# Reshaping a nanobody against a DUF192 protein

The starting design is a nanobody that sits on the strands and loops of a DUF192 domain-containing protein from a Planctomycetales bacterium. All structures and binding outcomes here are computed, and none has been checked by experiment.

Target sequence: MNFGSQLLDADSGEIIVANLEVADTFWKRFRGLQFHRPLAPNEGLLLAPCRSIHTHWMWFPIDVVMLDREGHIIAFHREIVPWKTLRGPHGTHAIVEVASQSPIDWTINRRLVSVPVPCAS

Starting binder: EVQLQASGGGLVQPGGSLRLSCAASGITFSSYPVSWYRQAPGKQREVVATIITTGVTRYQDSVEGRFTISRDMAKNTVYLQMNSLKPEDTAVYFCNAQGPLDPRDQYWGQGTQVTVSS

The two are predicted to dock like this:
Amino acid sequence: MNFGSQLLDADSGEIIVANLEVADTFWKRFRGLQFHRPLAPNEGLLLAPCRSIHTHWMWFPIDVVMLDREGHIIAFHREIVPWKTLRGPHGTHAIVEVASQSPIDWTINRRLVSVPVPCAS
Amino acid sequence: EVQLQASGGGLVQPGGSLRLSCAASGITFSSYPVSWYRQAPGKQREVVATIITTGVTRYQDSVEGRFTISRDMAKNTVYLQMNSLKPEDTAVYFCNAQGPLDPRDQYWGQGTQVTVSS
């Protein structure tokens, strides 16, 4: 994965996922986490536009967060095992995949935003 | 058609200041996170400052305390105030507007050259 972004709470600026890849091409969205090593606790994948995911050919479970077009959490699912299909409710625009058993507080209507990582000097 | 126009670059001595502007048409900055990037010759483009839709700002460590990103919604313009400029800040500066979660909803301005040299 290529971690060029972070996922923030849009209102507070709190870092929610410190190492975020944004799947900005069809092939990145299609590949997802297939054959990937397990995600570390601070790693994630943002799929946009996306309403559905498959966990086929994955080797580990994940937690999944579903966001509307403005970045509000409208659904979340913990411990999704491989070989499942998951479709977001109406209005789902983006899906974030993170390590299973994430300690993150997924609150419905919490607003998230992806931002580029500022490089350290 | 969406257009971003970056301007305000120039030649300045170390310790000087510049204010960059990024004016937009075709989109409203109230709906888009905006970042300033820079690219020095032979280096990869890097983000130096971001302002998100709620007004929260973020900075690269090397510019924090010296640069300030701000916006004027009435003029649909984002600014980068650059103070205490150093030779290391020499680069072409670009503004970028990207949908909060949609990388395909992304626009770039043309670059404006900033040169810090005695």
């Amino acid at each position: 994965m290529n971690f060029g972004s972070q996922l923030l709470d849009a209102d507070s600026g709190e870092i929610i996922v410190a190492n975020l890849e944004v799947a900005d091409t069809f092939w990145k969205r299609f590949r997802g986490l297939q054959f990937h090593r397990p995600l570390a606790p601070n790693e994630g994948l943002l799929l946009a536009p996306c309403r559905s995911i498959h966990t086929h050919w994955m080797w580990f479970p994940i937690d999944v967060v579903m966001l509307d077009r403005e970045g509000h959490i409208i659904a979340f699912h913990r411990e999704i095992v491989p070989w499942k299909t998951l479709r977001g409710p109406h209005g789902t625009h983006a899906i974030v995949e993170v390590a299973s058993q994430s300690p993150i507080d997924w609150t419905i209507n919490r607003r998230l935003v992806s931002v580029p990582v500022p490089c350290a000097s | 058609e969406v257009q971003l126009q970056a301007s305000g670059g120039g030649l300045v001595q170390p310790g000087g200041s510049l204010r960059l502007s990024c004016a937009a048409s075709g989109i409203t900055f109230s709906s888009y996170p905006v970042s300033w990037y820079r690219q020095a010759p032979g280096k990869q483009r890097e983000v130096v400052a971001t302002i998100i839709t709620t007004g929260v700002t973020r900075y690269q460590d090397s510019v924090e305390g010296r640069f300030t990103i701000s916006r004027d919604m009435a003029k649909n313009t984002v600014y980068l105030q650059m103070n205490s400029l150093k030779p290391e800040d020499t680069a072409v500066y670009f503004c970028n507007a990207q949908g909060p979660l949609d990388p395909r909803d992304q626009y770039w301005g043309q670059g404006t050259q900033v040169t810090v040299s005695s």

Numbering runs sequentially along each chain, without an antibody scheme. The binder's CDR2 loop rests on target Gln6, Leu8, Ala10 and Val113, while its framework covers target Pro116 and Pro118. CDR3 pairs with the backbone of target Ser114 and reaches into a largely hydrophobic patch around target Leu67.

## 1. Position 100

Binder Pro100 lies against target Val113, and its backbone hydrogen-bonds to target Ser114. What does isoleucine in place of Pro100 do?

Predicted affinity is about the same, so the starting design remains the incumbent, the best so far. Isoleucine keeps those contacts, probably because the hydrogen bonds need no proline ring.

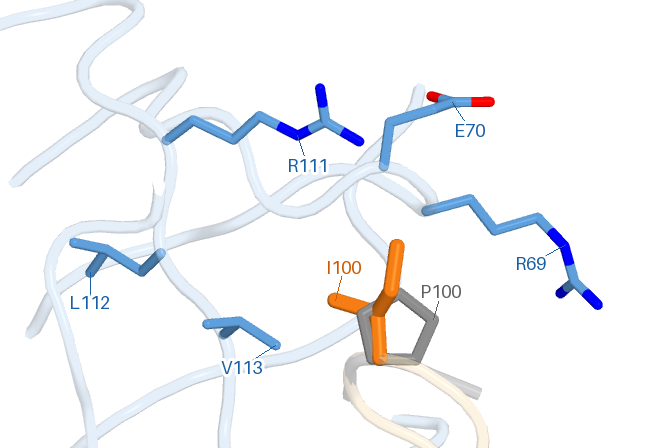
Isoleucine in place of Pro100 near target Glu70 and Val113, with the old side chain gray, the new one orange and target residues blue. Only one of the repeated predictions is pictured each time, with dashes for its possible hydrogen bonds; the discussion ignores those that don't recur across predictions.

## 2. Position 35

Binder Ser35 only grazes target Pro116. How does lysine in place of Ser35 fare?

Computed binding goes down sharply, and the incumbent stays. No reliable pose emerges, perhaps because a long, charged side chain cannot fit beside this nonpolar stretch.

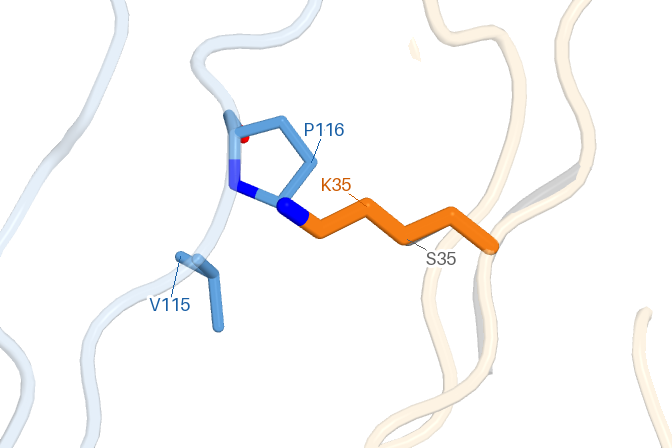
Lysine in place of Ser35, overlaid on the earlier pose beside target Val115 and Pro116.

## 3. Position 33

In CDR1, Pro33 brushes target Val113. Does threonine in place of Pro33 matter?

It is predicted to improve binding and joins the incumbent. Threonine lightly touches target Val113, Ser114 and Val115. Such faint contacts hardly explain the gain, though removing proline may let the loop settle differently.

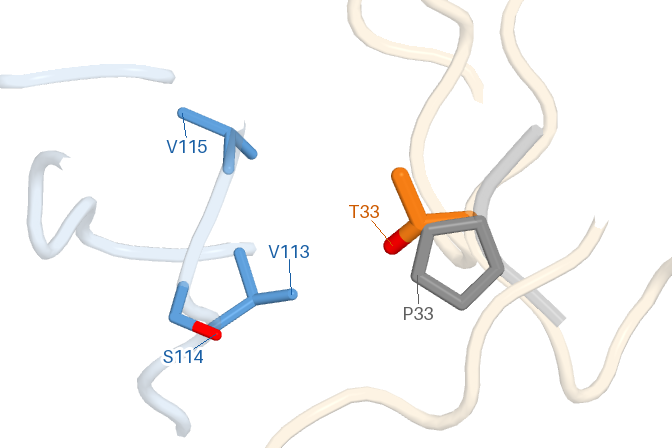
Threonine in place of Pro33 beside target Val113, Ser114 and Val115.

## 4. Position 101

In CDR3, Leu101 nestles among target Leu46, Leu67, Gly71 and Ala94. What happens with serine in place of Leu101?

The modelled interaction gets weaker, so leucine stays. Serine hydrogen-bonds to the backbone of target Asp68 and Arg69, while binder Pro100 loses its bonds to target Ser114. The new polar contacts apparently cannot repay those bonds and the lost hydrophobic packing.

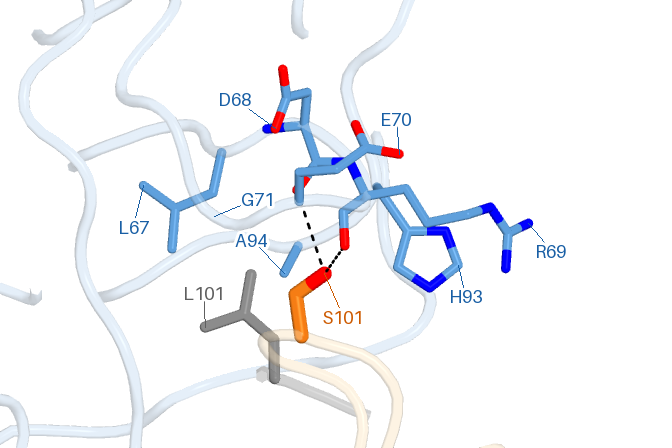
Serine in place of Leu101 among target Leu67, Asp68, Arg69 and Ala94.

## 5. Positions 54 and 102

Binder Thr54 touches target Ala10 and hydrogen-bonds to its backbone; binder Asp102 touches and hydrogen-bonds to target His93. What about valine in place of Thr54, together with leucine in place of Asp102?

The pair brings a predicted loss and is dropped. Valine meets target Asp11, leucine skims target Ala48 and Ser114, and binder Gln98 gains a bond to that serine's backbone. Trading two hydrogen-bonding side chains for nonpolar ones may be the cost, but their shares cannot be separated.

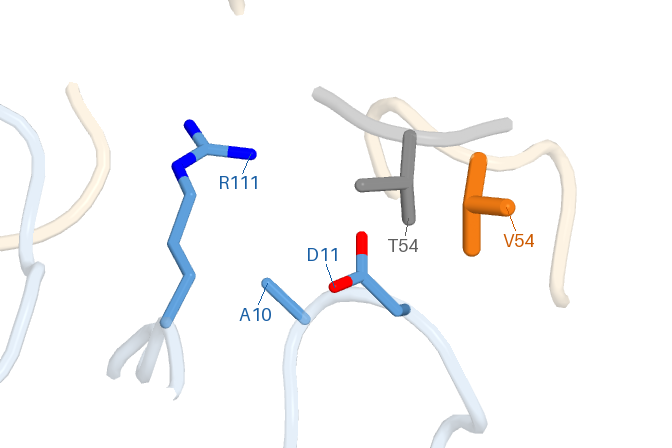
Valine in place of Thr54 near target Ala10, Asp11 and Arg111.

## 6. Positions 52 and 54

In CDR2, Ile52 rests on target Ala10 and Val113, while Thr54 bonds to that alanine. What follows from arginine in place of Ile52 and glutamate in place of Thr54?

Predicted affinity is far lower, and neither is kept. Arginine scarcely reaches target Leu8 and Val115; glutamate lies along target Asp11 to Gly13, its backbone bonded to Ala10. The binder shifts, gaining CDR1 contacts with target Glu70 and Arg111 but losing its Val47 packing and its bond to target Gln6. Arginine may suit the nonpolar site poorly, although glutamate could contribute.

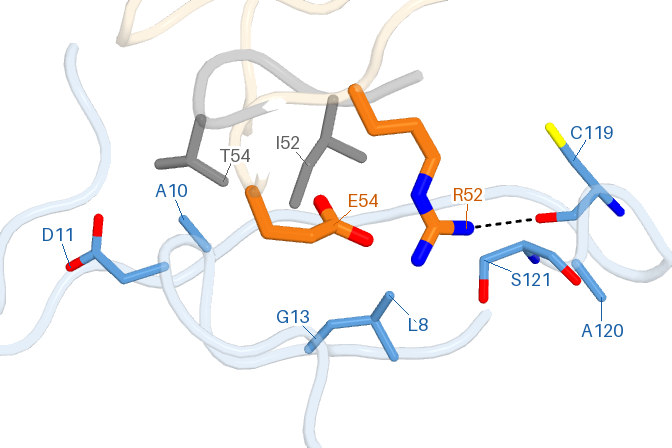
Arginine in place of Ile52 and glutamate in place of Thr54, with target Leu8, Ala10 and Asp11.

## 7. Positions 54 and 58

Binder Thr54 holds target Ala10, while binder Arg58 hydrogen-bonds to target Gln6 and lies over Leu8 and Val115. Where do arginine in place of Thr54 and leucine in place of Arg58 lead?

Computed binding hardly moves, leaving the incumbent in place. The new arginine forms a salt bridge with target Asp11 but approaches the positive target Arg111. Leucine retains only the Val115 contact, and binder Pro100 loses one bond to target Ser114. Gains and losses may cancel.

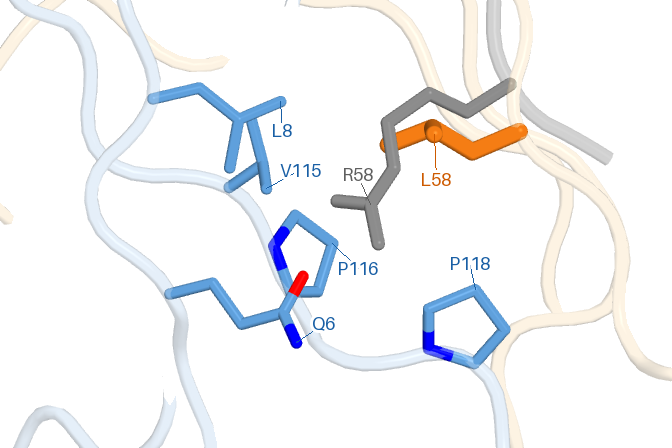
Leucine in place of Arg58 near target Gln6, Leu8 and Val115.

## 8. Position 102

Binder Asp102 hydrogen-bonds to target His93. What does serine in place of Asp102 change?

Predicted affinity stays level, and aspartate is retained. Serine makes only glancing contacts, including target Val22 and Asp24. Binder Arg104 picks up target Asp24, while binder Leu101 leaves target Ala94. The histidine bond seems dispensable, or its loss is offset.

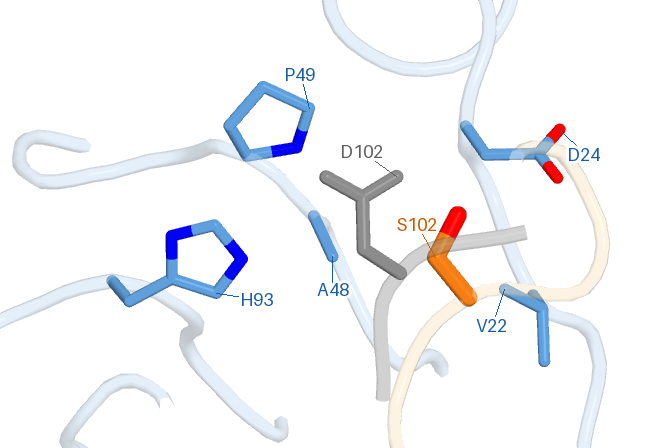
Serine in place of Asp102 near target Val22, Asp24, Ala48 and His93.

## 9. Position 54

Binder Thr54 still bonds to the backbone of target Ala10. How does tyrosine in place of Thr54 compare?

It is predicted to impair binding and is set aside. Tyrosine spreads over target Ala10, Asp11 and Arg111, and binder Ile52 gains target Val115, but the hydrogen bond disappears. Extra packing seemingly fails to replace it, whereas the salt bridge in trial 7 may have compensated.

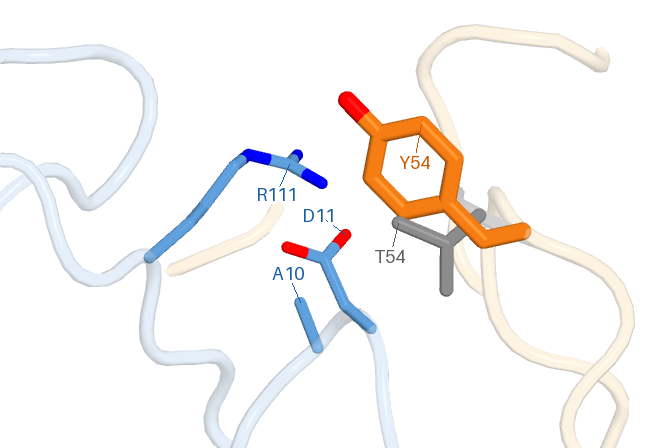
Tyrosine in place of Thr54 beside target Ala10, Asp11 and Arg111.

## 10. Positions 52 and 59

In CDR2, Ile52 covers target Ala10 and Val113, and Tyr59 just reaches target Pro118. What comes of arginine in place of Ile52 with aspartate in place of Tyr59?

The predicted loss is large, and the incumbent stands. The variant finds no dependable pose. Arginine, shared with trial 6, is a suspect, but either new charge could interfere.

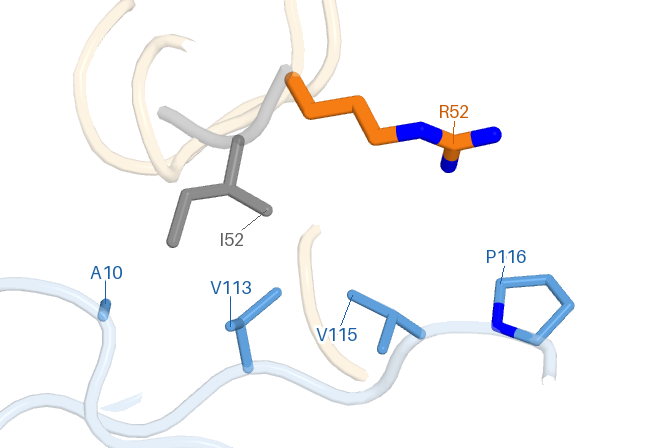
Arginine in place of Ile52 with target Ala10, Val113 and Val115.

## 11. Positions 101 and 103

Binder Leu101 occupies the patch around target Leu67, and binder Pro103 leans on target Val22 and Asp24. What do valine in place of Leu101 and aspartate in place of Pro103 bring?

Computed binding goes up, and both replacements enter the incumbent. Valine contacts target Leu67, Arg69, Gly71 and Ala94. Aspartate keeps proline's partners despite sharing a charge with target Asp24. Binder Asp102 gains target Ala48, and binder Arg104 gains target Asp24. The loop may seat better as a whole, though neither replacement can be credited alone.

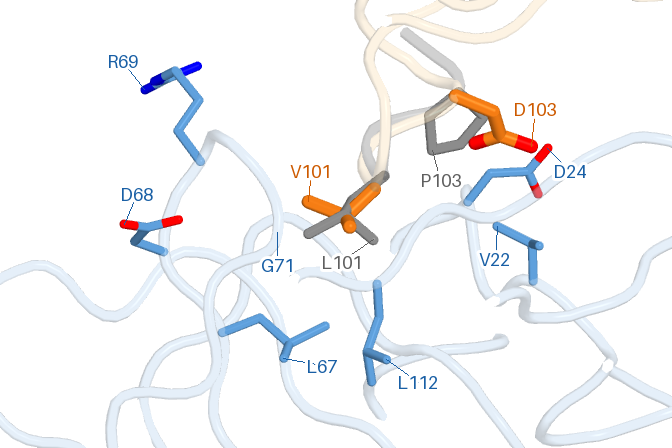
Valine in place of Leu101 and aspartate in place of Pro103, with target Val22, Asp24, Leu67 and Arg69.

## 12. Positions 101 and 103

Binder Val101 now sits by target Leu67, and binder Asp103 by target Val22 and Asp24. How about tyrosine in place of Val101 and asparagine in place of Asp103?

The modelled interaction gets much weaker, so the incumbent holds. Tyrosine adds target Leu46, Ala48 and His93 and bonds to the backbone of target Asp68 and Arg69. Asparagine barely meets target Asp24, and binder Asp102 and Arg104 each lose packing. The bulky ring may unseat its neighbours, though asparagine's part is unresolved.

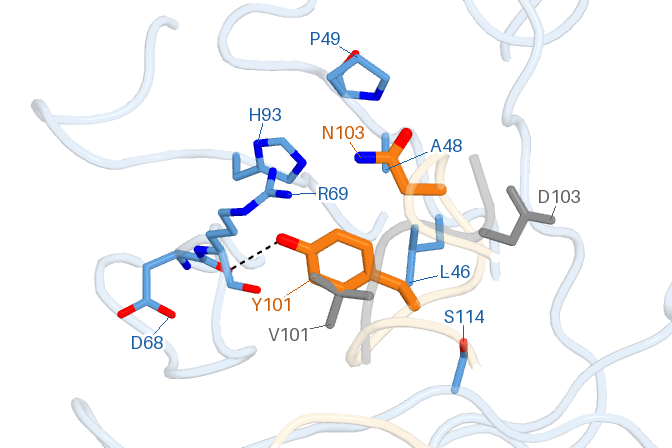
Tyrosine in place of Val101 and asparagine in place of Asp103, with target Leu46, Asp68, Arg69 and His93.

## 13. Positions 52 and 59

Binder Ile52 lies on target Ala10 and Val113, with binder Tyr59 at the edge of target Pro118. What if arginine in place of Ile52 comes with phenylalanine in place of Tyr59?

Predicted affinity is much lower, and both are discarded. No convincing pose is found. Phenylalanine removes only a hydroxyl, so suspicion grows that charge and bulk at position 52 are responsible, although arginine is never tested alone.

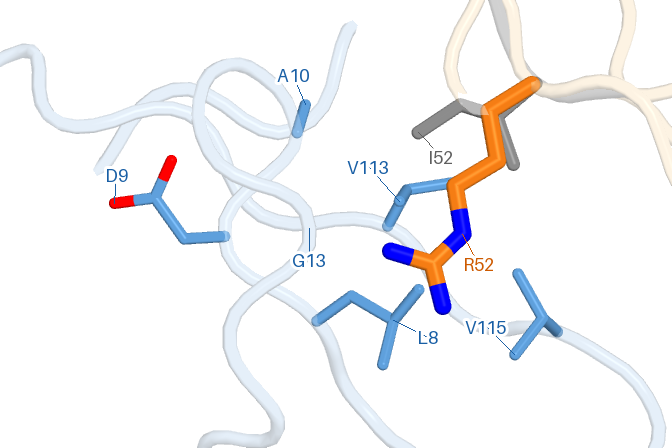
Arginine in place of Ile52, overlaid on the earlier pose near target Leu8, Ala10 and Val113.

## 14. Position 100

Binder Pro100 now touches target Glu70 and Val113 and bonds to target Ser114. What is the effect of leucine in place of Pro100?

Computed binding goes down, so proline stays. Leucine preserves the local contacts, but binder Arg58 loses target Val115 and binder Val101 loses target Gly71. Since isoleucine is tolerated in trial 1, side-chain shape or the intervening replacements may make the difference.

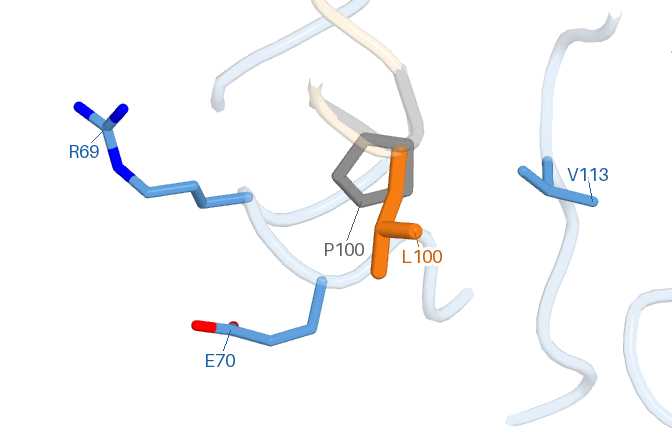
Leucine in place of Pro100 near target Arg69, Glu70 and Val113.

## 15. Position 59

Binder Tyr59 makes faint contact with target Pro118. What does serine in place of Tyr59 do?

The modelled interaction is essentially unchanged, and tyrosine is kept. Serine has no steady partner; binder Val47 gains target Val117 as binder Val101 loses target Gly71. The ring appears to contribute little.

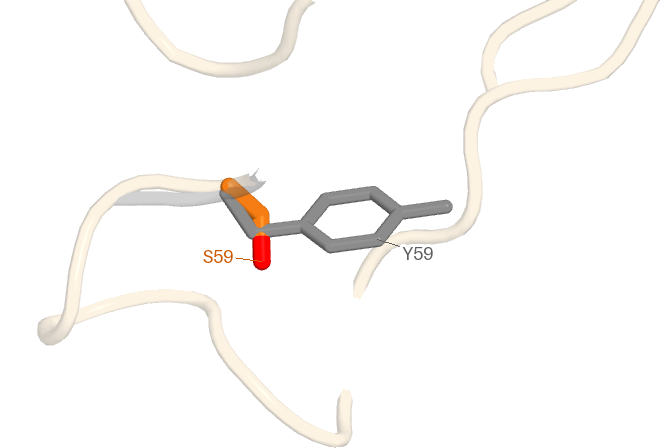
Serine in place of Tyr59, with no target residue near enough to draw.

## 16. Position 104

Binder Arg104 rests on target Asp24 and Pro49, close to the similarly charged target Arg29. Does glutamine in place of Arg104 shift the balance?

There is no clear predicted gain or loss, and the incumbent remains. Glutamine only skims those residues and target Ala48. Relief from repulsion may be offset by lost packing.

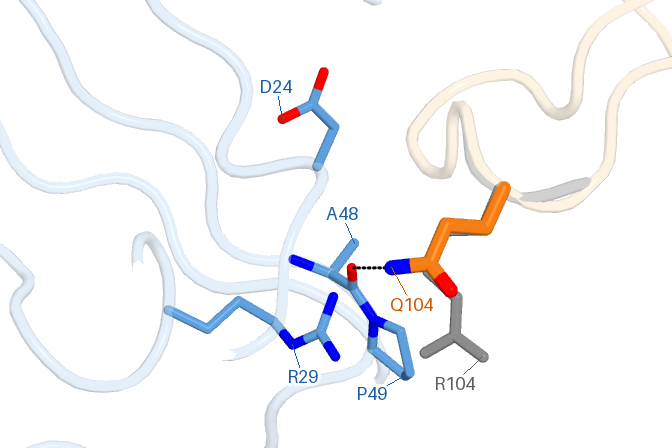
Glutamine in place of Arg104 near target Asp24, Arg29, Ala48 and Pro49.

## The resulting design and the target's preferences

The best design comes from trial 11 and carries threonine in place of Pro33, valine in place of Leu101 and aspartate in place of Pro103. Its predicted affinity is far higher than the starting design's, with moderate confidence in the modelled interface.

Final binder: EVQLQASGGGLVQPGGSLRLSCAASGITFSSYTVSWYRQAPGKQREVVATIITTGVTRYQDSVEGRFTISRDMAKNTVYLQMNSLKPEDTAVYFCNAQGPVDDRDQYWGQGTQVTVSS

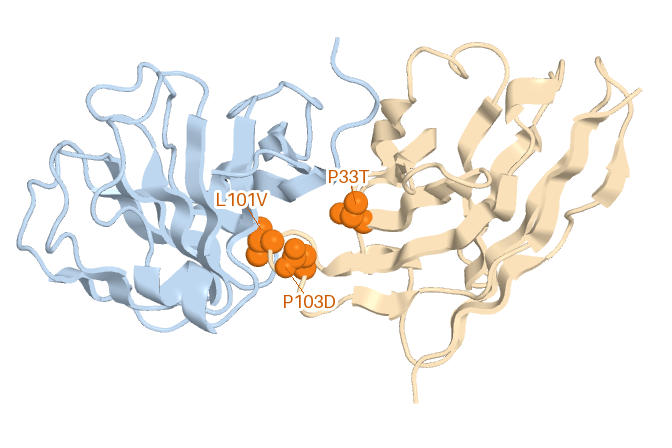
The final complex, with the target pale blue, the binder pale orange and side chains that differ from the start as orange spheres.

The predictions favor a binder with compact hydrophobic side chains at 52 and 101, facing target Val113 and Leu67 respectively. They favor threonine at 33, and valine at 101 paired with aspartate at 103. Binder Thr54 and the backbone of Pro100 supply hydrogen bonds to target Ala10 and Ser114. Binder Arg58 bonds to target Gln6, and framework Tyr37 and Val47 cover target Pro116. Positions 59, 102 and 104 each tolerate a smaller polar residue without predicted benefit.

The predictions disfavor lysine at 35, tyrosine at 54, leucine at 100, serine at 101 and every tested combination with arginine at 52. They also disfavor valine at 54 with leucine at 102, and tyrosine at 101 with asparagine at 103. This surface seems to reward side chains that fit without disturbing their neighbours' contacts.